# Substitutions in a minibinder against a NifU domain

A lone proline, set in a loop beside a patch of largely nonpolar strands, marks this site on the NIF system FeS cluster assembly NifU N-terminal domain-containing protein from Candidatus Woykebacteria.

Target sequence: MNMYKELILEHYQNPQNWGDLSGANVTQLGNNPLCGDVICLKLKIKQGKLADFKYIAQGCALSVACASLLSEEIIGLRLNELINYSKEDMSRLTGIELTPSRLKCSLLALETLKEALRKYVTEKV

Starting binder, 63 residues: MSPEERRYRPLHRRQFRFYIRAGVSPEDIAEFFREEAEKYGSPYIREQYRNMAEFAEEYARRQ

All structures were computed, and each change in binding is a model's judgement of the interface rather than a measurement. Every design was built on and compared with the best so far, called the reference. Substitutions always refer to the binder.

## p.Pro10Arg + p.Tyr19Phe

In the first helix, Pro10 had no lasting target contact, while Tyr19 lay against target Leu29 and Val38 and hydrogen-bonded to the Gly30 backbone. Upon these substitutions, the complex was predicted to form more readily, and this design became the reference.

Phe19 kept the packing without the hydrogen bond, suggesting that the ring mattered more than its hydroxyl. Arg10 made no steady contact, though removing proline may have helped the helix.

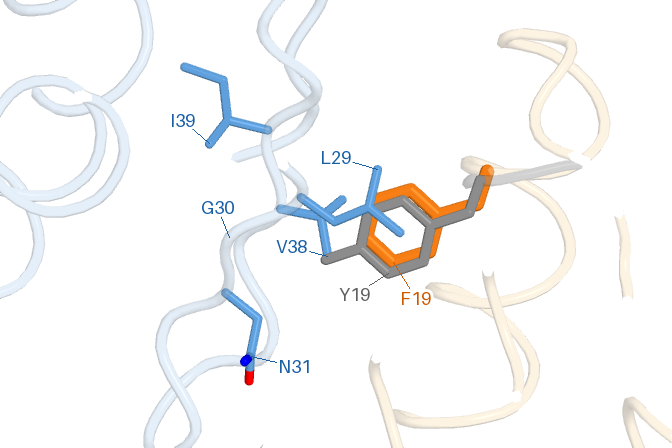
Close-up of p.Tyr19Phe near target Leu29, Gly30 and Val38, with the old side chain gray, the new one orange and target residues blue. Throughout, dashed lines are the polar contacts of just the one model drawn; the text goes by what most predictions agree on, which may be fewer bonds.

## p.Phe18Lys + p.Phe19Ala + p.Phe32Asn

Phe18 covered target Val38, Ile39 and Ile56 through Gln58, and Phe19 touched Leu29 and Val38. Phe32, in the second helix, spanned target Leu29 through Asn31. With these substitutions introduced, the predicted verdict was severe impairment.

The model could not place the binder confidently. Charged, small and polar replacements probably left too little nonpolar surface to cover the strands.

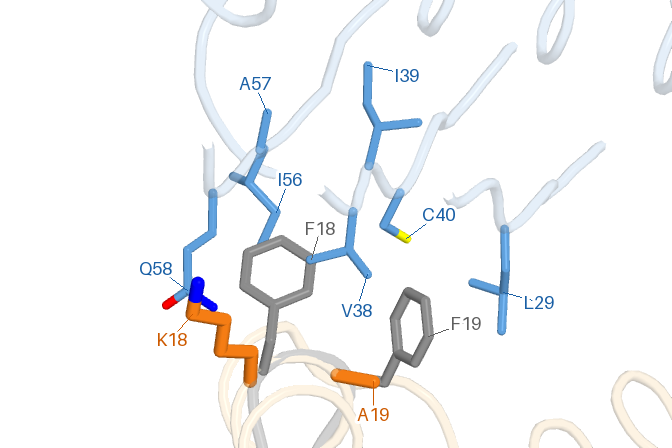
Substitutions p.Phe18Lys + p.Phe19Ala, laid onto the reference's pose, near target Leu29, Val38 and Ile56.

## p.Val24Phe + p.Phe32Val + p.Glu35Asp

Loop residue Val24 shared target Leu29 with Phe32, and Glu35 formed a salt bridge with target Lys119. This variant was predicted to engage the target far less strongly than the reference did.

Phe24 reached target Thr27, Leu29 and Cys40, but Val32 retained only Leu29 and the shorter Asp35 lost the salt bridge. The added ring apparently could not offset the losses.

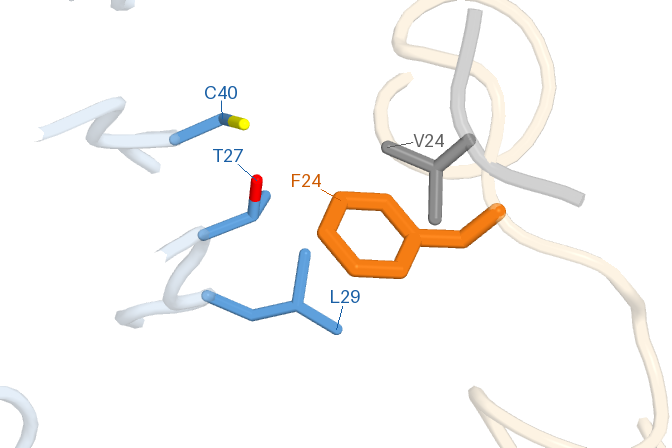
Substitution p.Val24Phe beside target Thr27, Leu29 and Cys40.

## p.Phe19Trp + p.Phe32Val

Both phenylalanines rested on target Leu29, with Phe19 also touching Val38 and Phe32 reaching Gly30 and Asn31. Owing to this pair, the modelled complex weakened sharply.

No reliable pose emerged. Tryptophan may have crowded its site, or valine may have left too much uncovered.

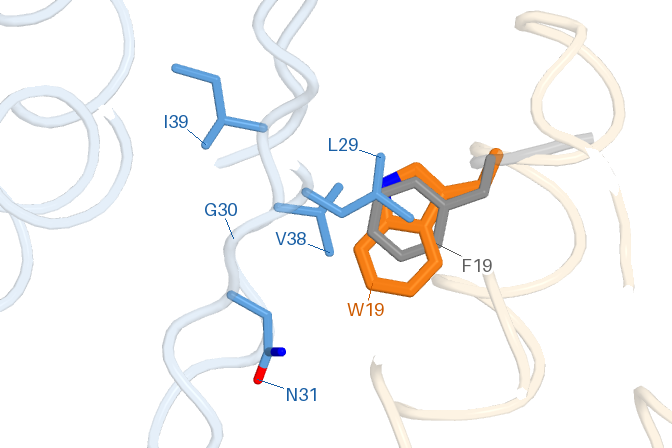
Substitution p.Phe19Trp near target Leu29, Gly30 and Val38.

## p.His12Phe + p.Ser42Thr

Neither His12, in the first helix, nor loop residue Ser42 held a steady target contact. Upon their substitution, the complex was expected to form more readily, giving a new reference.

Phe12 settled on target Pro33, while Thr42 stayed out of contact. Binder Tyr8 also gained packing on target Leu34. Aromatic rings suit proline's nonpolar face, so better coverage of this loop plausibly helped.

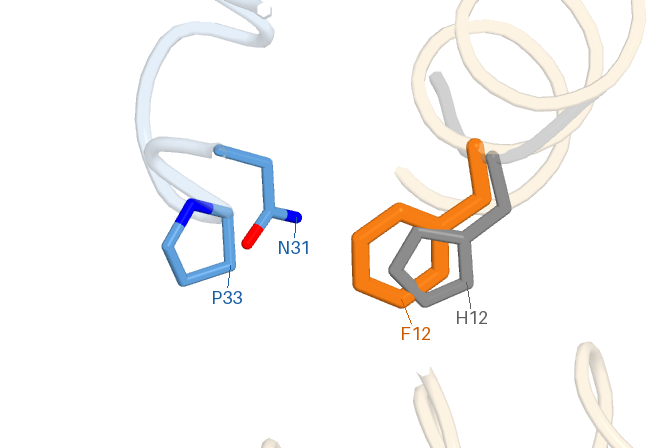
Substitution p.His12Phe beside target Asn31 and Pro33.

## p.Ala22Lys + p.Tyr49Leu

Ala22, late in the first helix, fitted against target Cys40 and Ile56. Tyr49, in the third helix, touched target Pro33 and Asn31 and hydrogen-bonded to the latter. Once both were replaced, the computed verdict for binding was major impairment.

Lys22 kept only Ile56, and Leu49 made no lasting contact. A long, charged side chain probably suited the nonpolar spot poorly, while leucine offered neither ring nor hydroxyl.

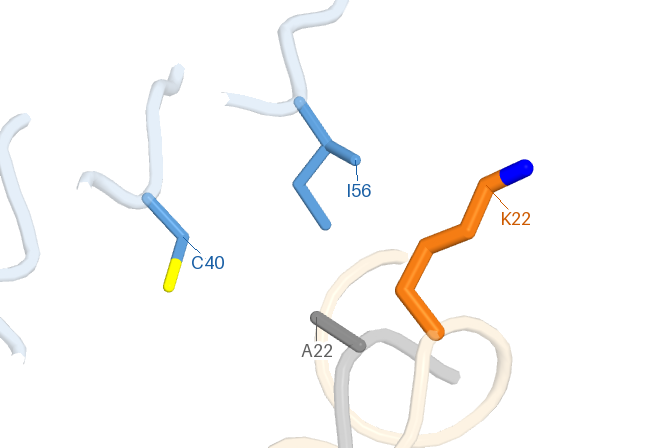
Substitution p.Ala22Lys beside target Cys40 and Ile56.

## p.Arg21Asn + p.Tyr49Phe

Arg21, in the first helix, only grazed target Gln58, whereas Tyr49 held Asn31 and Pro33. The variant was modelled as engaging the target less strongly than the reference did.

Asn21 lost touch with the target, and Phe49 kept Pro33 but released Asn31. This hydroxyl seemed useful, unlike that of binder Tyr19, although the second substitution clouded the inference.

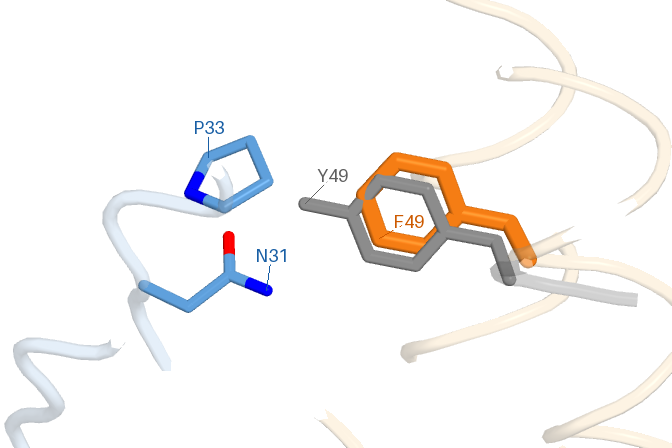
Substitution p.Tyr49Phe beside target Asn31 and Pro33.

## p.Leu11Phe + p.Phe19His + p.Tyr49Asp

Leu11, in the first helix, touched target Cys35 and Gly36. Phe19 covered target Leu29 and Val38, and Tyr49 met Asn31 and Pro33. Owing to these substitutions, the predicted complex weakened greatly.

The binder's placement became uncertain. Histidine and aspartate brought polarity to sites of aromatic packing, a likely cost, though the bulkier Phe11 could also have contributed.

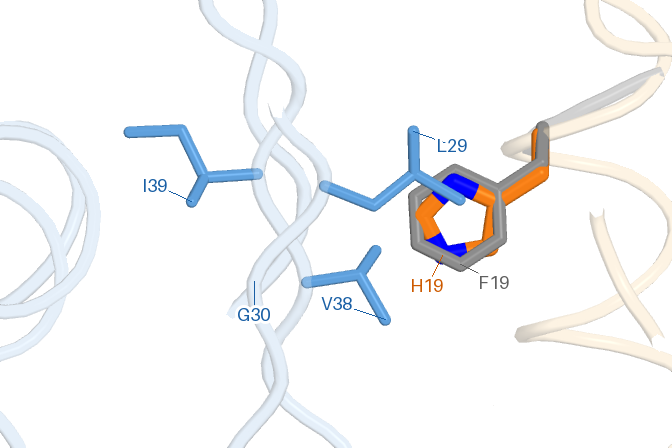
Substitution p.Phe19His near target Leu29 and Val38.

## p.Phe19Leu + p.Val24Thr + p.Phe32Gln

Phe19, Val24 and Phe32 converged on target Leu29. Upon their replacement, the complex was predicted to form far less readily.

The model settled on no convincing arrangement. Leucine remained hydrophobic, but threonine and glutamine added polar groups, probably undoing the nonpolar enclosure around Leu29.

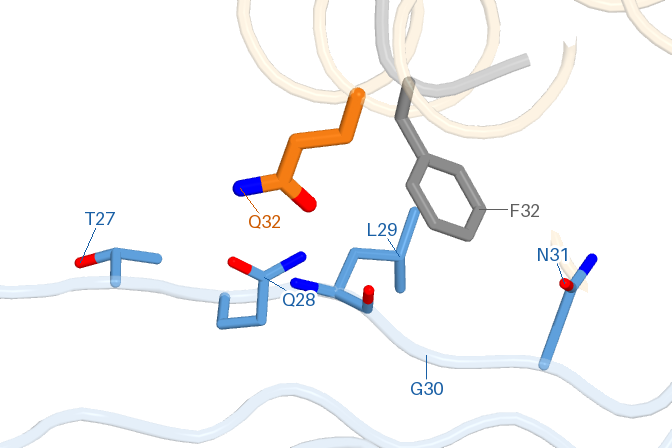
Substitution p.Phe32Gln near target Leu29, Gly30 and Asn31.

## p.Leu11Trp + p.Gln15Leu

Leu11 lay against target Cys35 and Gly36. A helical turn away, Gln15 touched target Asn31, Gly36 and Val38, hydrogen-bonding to Asn31. With this pair introduced, the expected verdict for binding was heavy impairment.

Trp11 reached target Pro33, but binder Phe12 lost its contact there, suggesting competition for space. Leu15 still touched Asn31 and Val38 but could not hydrogen-bond through its side chain.

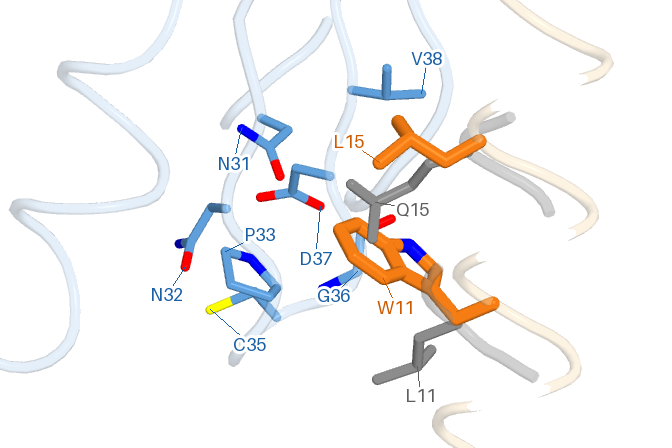
Substitutions p.Leu11Trp + p.Gln15Leu near target Asn31, Pro33, Gly36 and Val38.

## p.Ala30Leu + p.Ile45Ala + p.Ala53Lys

Ala30, in the second helix, and Ala53, in the third, had no steady target contacts. Ile45, also in the third, touched target Pro33. This variant was predicted to engage the target more strongly than the reference did, and replaced it.

None of the new side chains held the target, so direct contacts did not explain the gain. Binder Phe18 and Phe19 both reached target Cys40, Gln15 hydrogen-bonded to the Gly36 backbone, and Phe12 left Pro33. The binder may have reseated slightly on the strands.

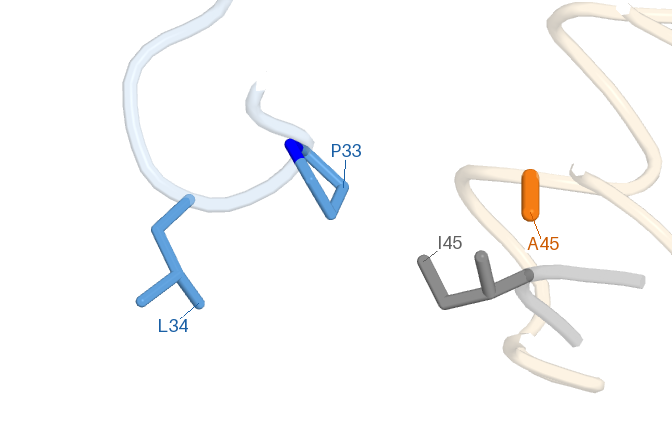
Substitution p.Ile45Ala beside target Pro33 and Leu34.

## p.Phe19Thr + p.Glu35Leu

Phe19 now spanned target Leu29, Val38 and Cys40, and Glu35 paired with target Lys119. Owing to the two substitutions, the computed complex weakened.

Thr19 reached only Leu29, and Leu35 made no stable contact. Reduced packing and the missing salt bridge were both plausible causes, although the binder still docked without this ring.

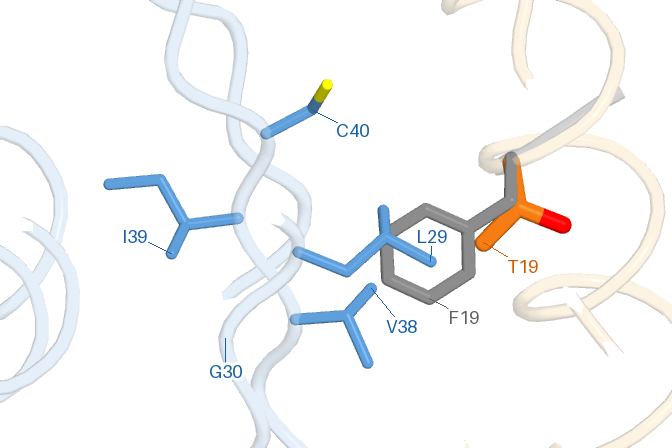
Substitution p.Phe19Thr near target Leu29, Val38 and Cys40.

## p.Leu11Pro + p.Gln15Phe

Leu11 now only brushed target Gly36, while Gln15 bonded to that residue's backbone and rested on Val38. Upon these substitutions, the complex was expected to form much less readily.

No trustworthy pose was found. Proline lacks the backbone hydrogen that a helix uses, so it may have distorted the first helix, and phenylalanine could not supply glutamine's hydrogen bond.

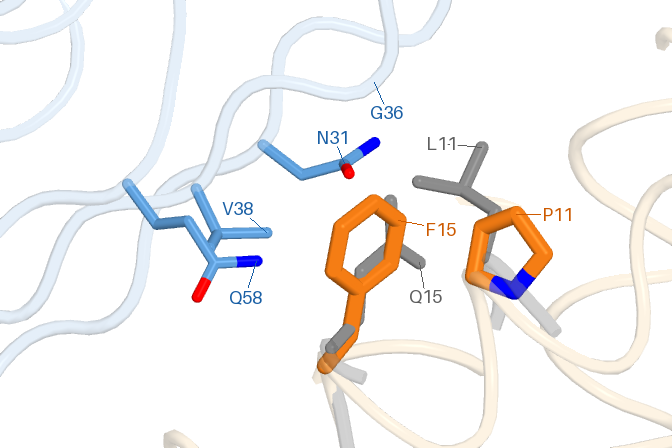
Substitutions p.Leu11Pro + p.Gln15Phe near target Asn31, Gly36 and Val38.

## p.Gln15Gly + p.Phe18Ala + p.Phe19Tyr

All three original residues touched target Val38. Gln15 also bonded to target Gly36, Phe18 covered Ile39, Cys40 and Ile56 through Gln58, and Phe19 met Leu29 and Cys40. With all three replaced, the predicted verdict was severe impairment.

Tyr19 kept its position's packing and restored the bond to the target Gly30 backbone, but Gly15 and Ala18 merely skimmed the surface. Those two truncations were the likelier cause.

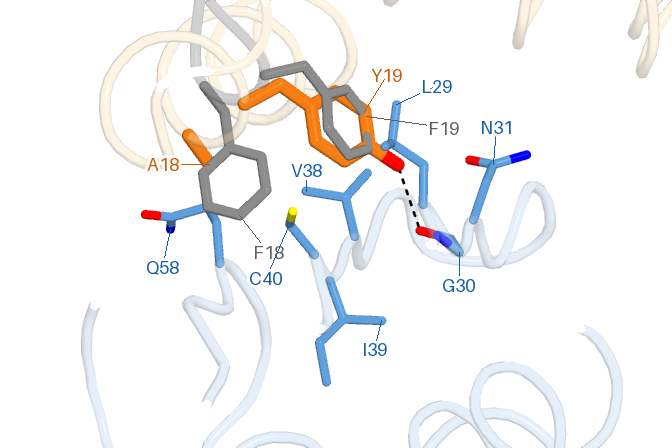
Substitutions p.Phe18Ala + p.Phe19Tyr near target Leu29, Gly30, Val38 and Gln58.

## p.Phe33Asn + p.Tyr40Gln + p.Ala45Ile

In the second helix, Phe33 touched target Asn31 and Tyr40 leaned on Pro33. Ala45 had no steady target contact. The variant was modelled as engaging the target far less strongly than the reference did.

Asn33 lost contact, Gln40 scarcely reached Pro33, and Ile45 did not regain its former packing. Removing the rings probably loosened the hold on this edge of the site.

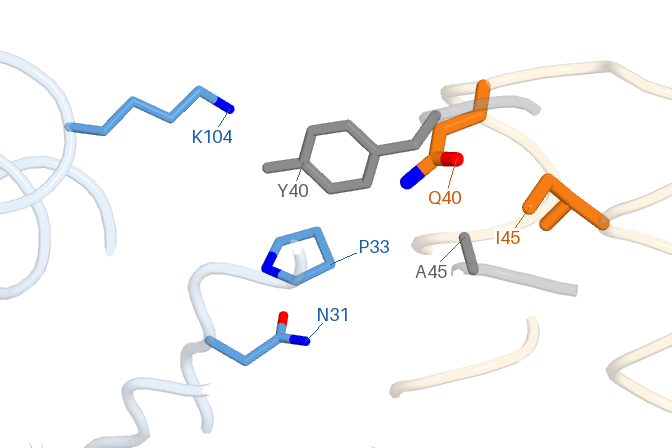
Substitutions p.Tyr40Gln + p.Ala45Ile near target Asn31 and Pro33.

## p.Asp28Glu + p.Phe32Thr + p.Tyr40Phe

Along the second helix, Asp28 grazed target Leu29, Phe32 covered Leu29 through Asn31, and Tyr40 met Pro33. Owing to these substitutions, the predicted complex weakened markedly.

Glu28 remained peripheral, Thr32 kept only Leu29, and Phe40 left Pro33. As with valine earlier, a short, branched residue at position 32 seemed unable to span the strand.

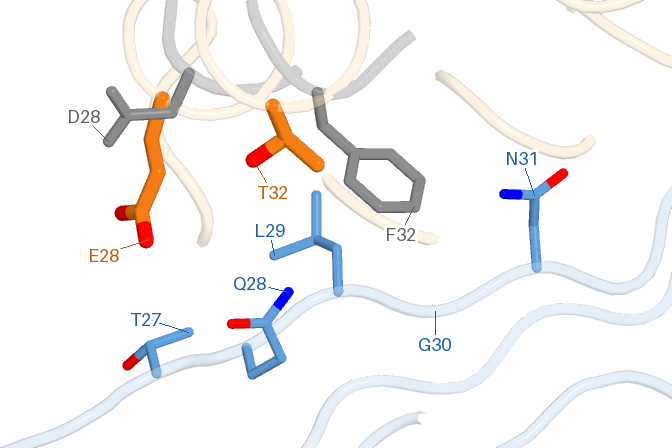
Substitutions p.Asp28Glu + p.Phe32Thr near target Thr27, Leu29 and Asn31.

## The final design

The best design carried p.Pro10Arg + p.His12Phe + p.Tyr19Phe + p.Ala30Leu + p.Ser42Thr + p.Ile45Ala + p.Ala53Lys. It was predicted to bind far better than the starting binder, with a confidently modelled interface.

Final sequence: MSPEERRYRRLFRRQFRFFIRAGVSPEDILEFFREEAEKYGTPYAREQYRNMKEFAEEYARRQ

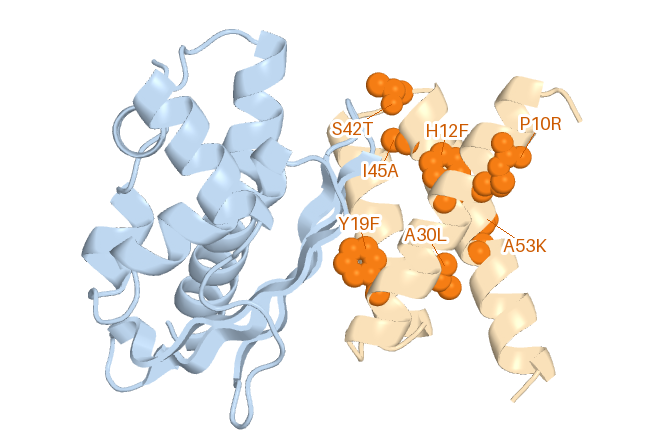
The whole final complex, with the target pale blue, the binder pale orange and side chains differing from the start as orange spheres.

## What the predictions favored

Because substitutions always came in groups, preferences at single positions remained inferences. The predictions favored phenylalanines at binder positions 18, 19 and 32, covering the target strands around Leu29, Val38, Cys40 and Ile56. Small Ala22 and nonpolar Val24 completed that surface.

Around it, they favored glutamine at binder position 15 for the target Gly36 backbone and glutamate at 35 for Lys119. Target Asn31 took hydrogen bonds from binder Glu36 and Gln48 and packing from Phe33, while target Pro33 was covered by binder Tyr40 and Tyr44. Keeping tyrosine at binder position 49 was also favored, although it was not among the final contacts.

The predictions argued against shrinking the central rings or making them polar, placing lysine at position 22, putting proline within the first helix, and trading hydrogen-bonding Gln15 for hydrophobic bulk.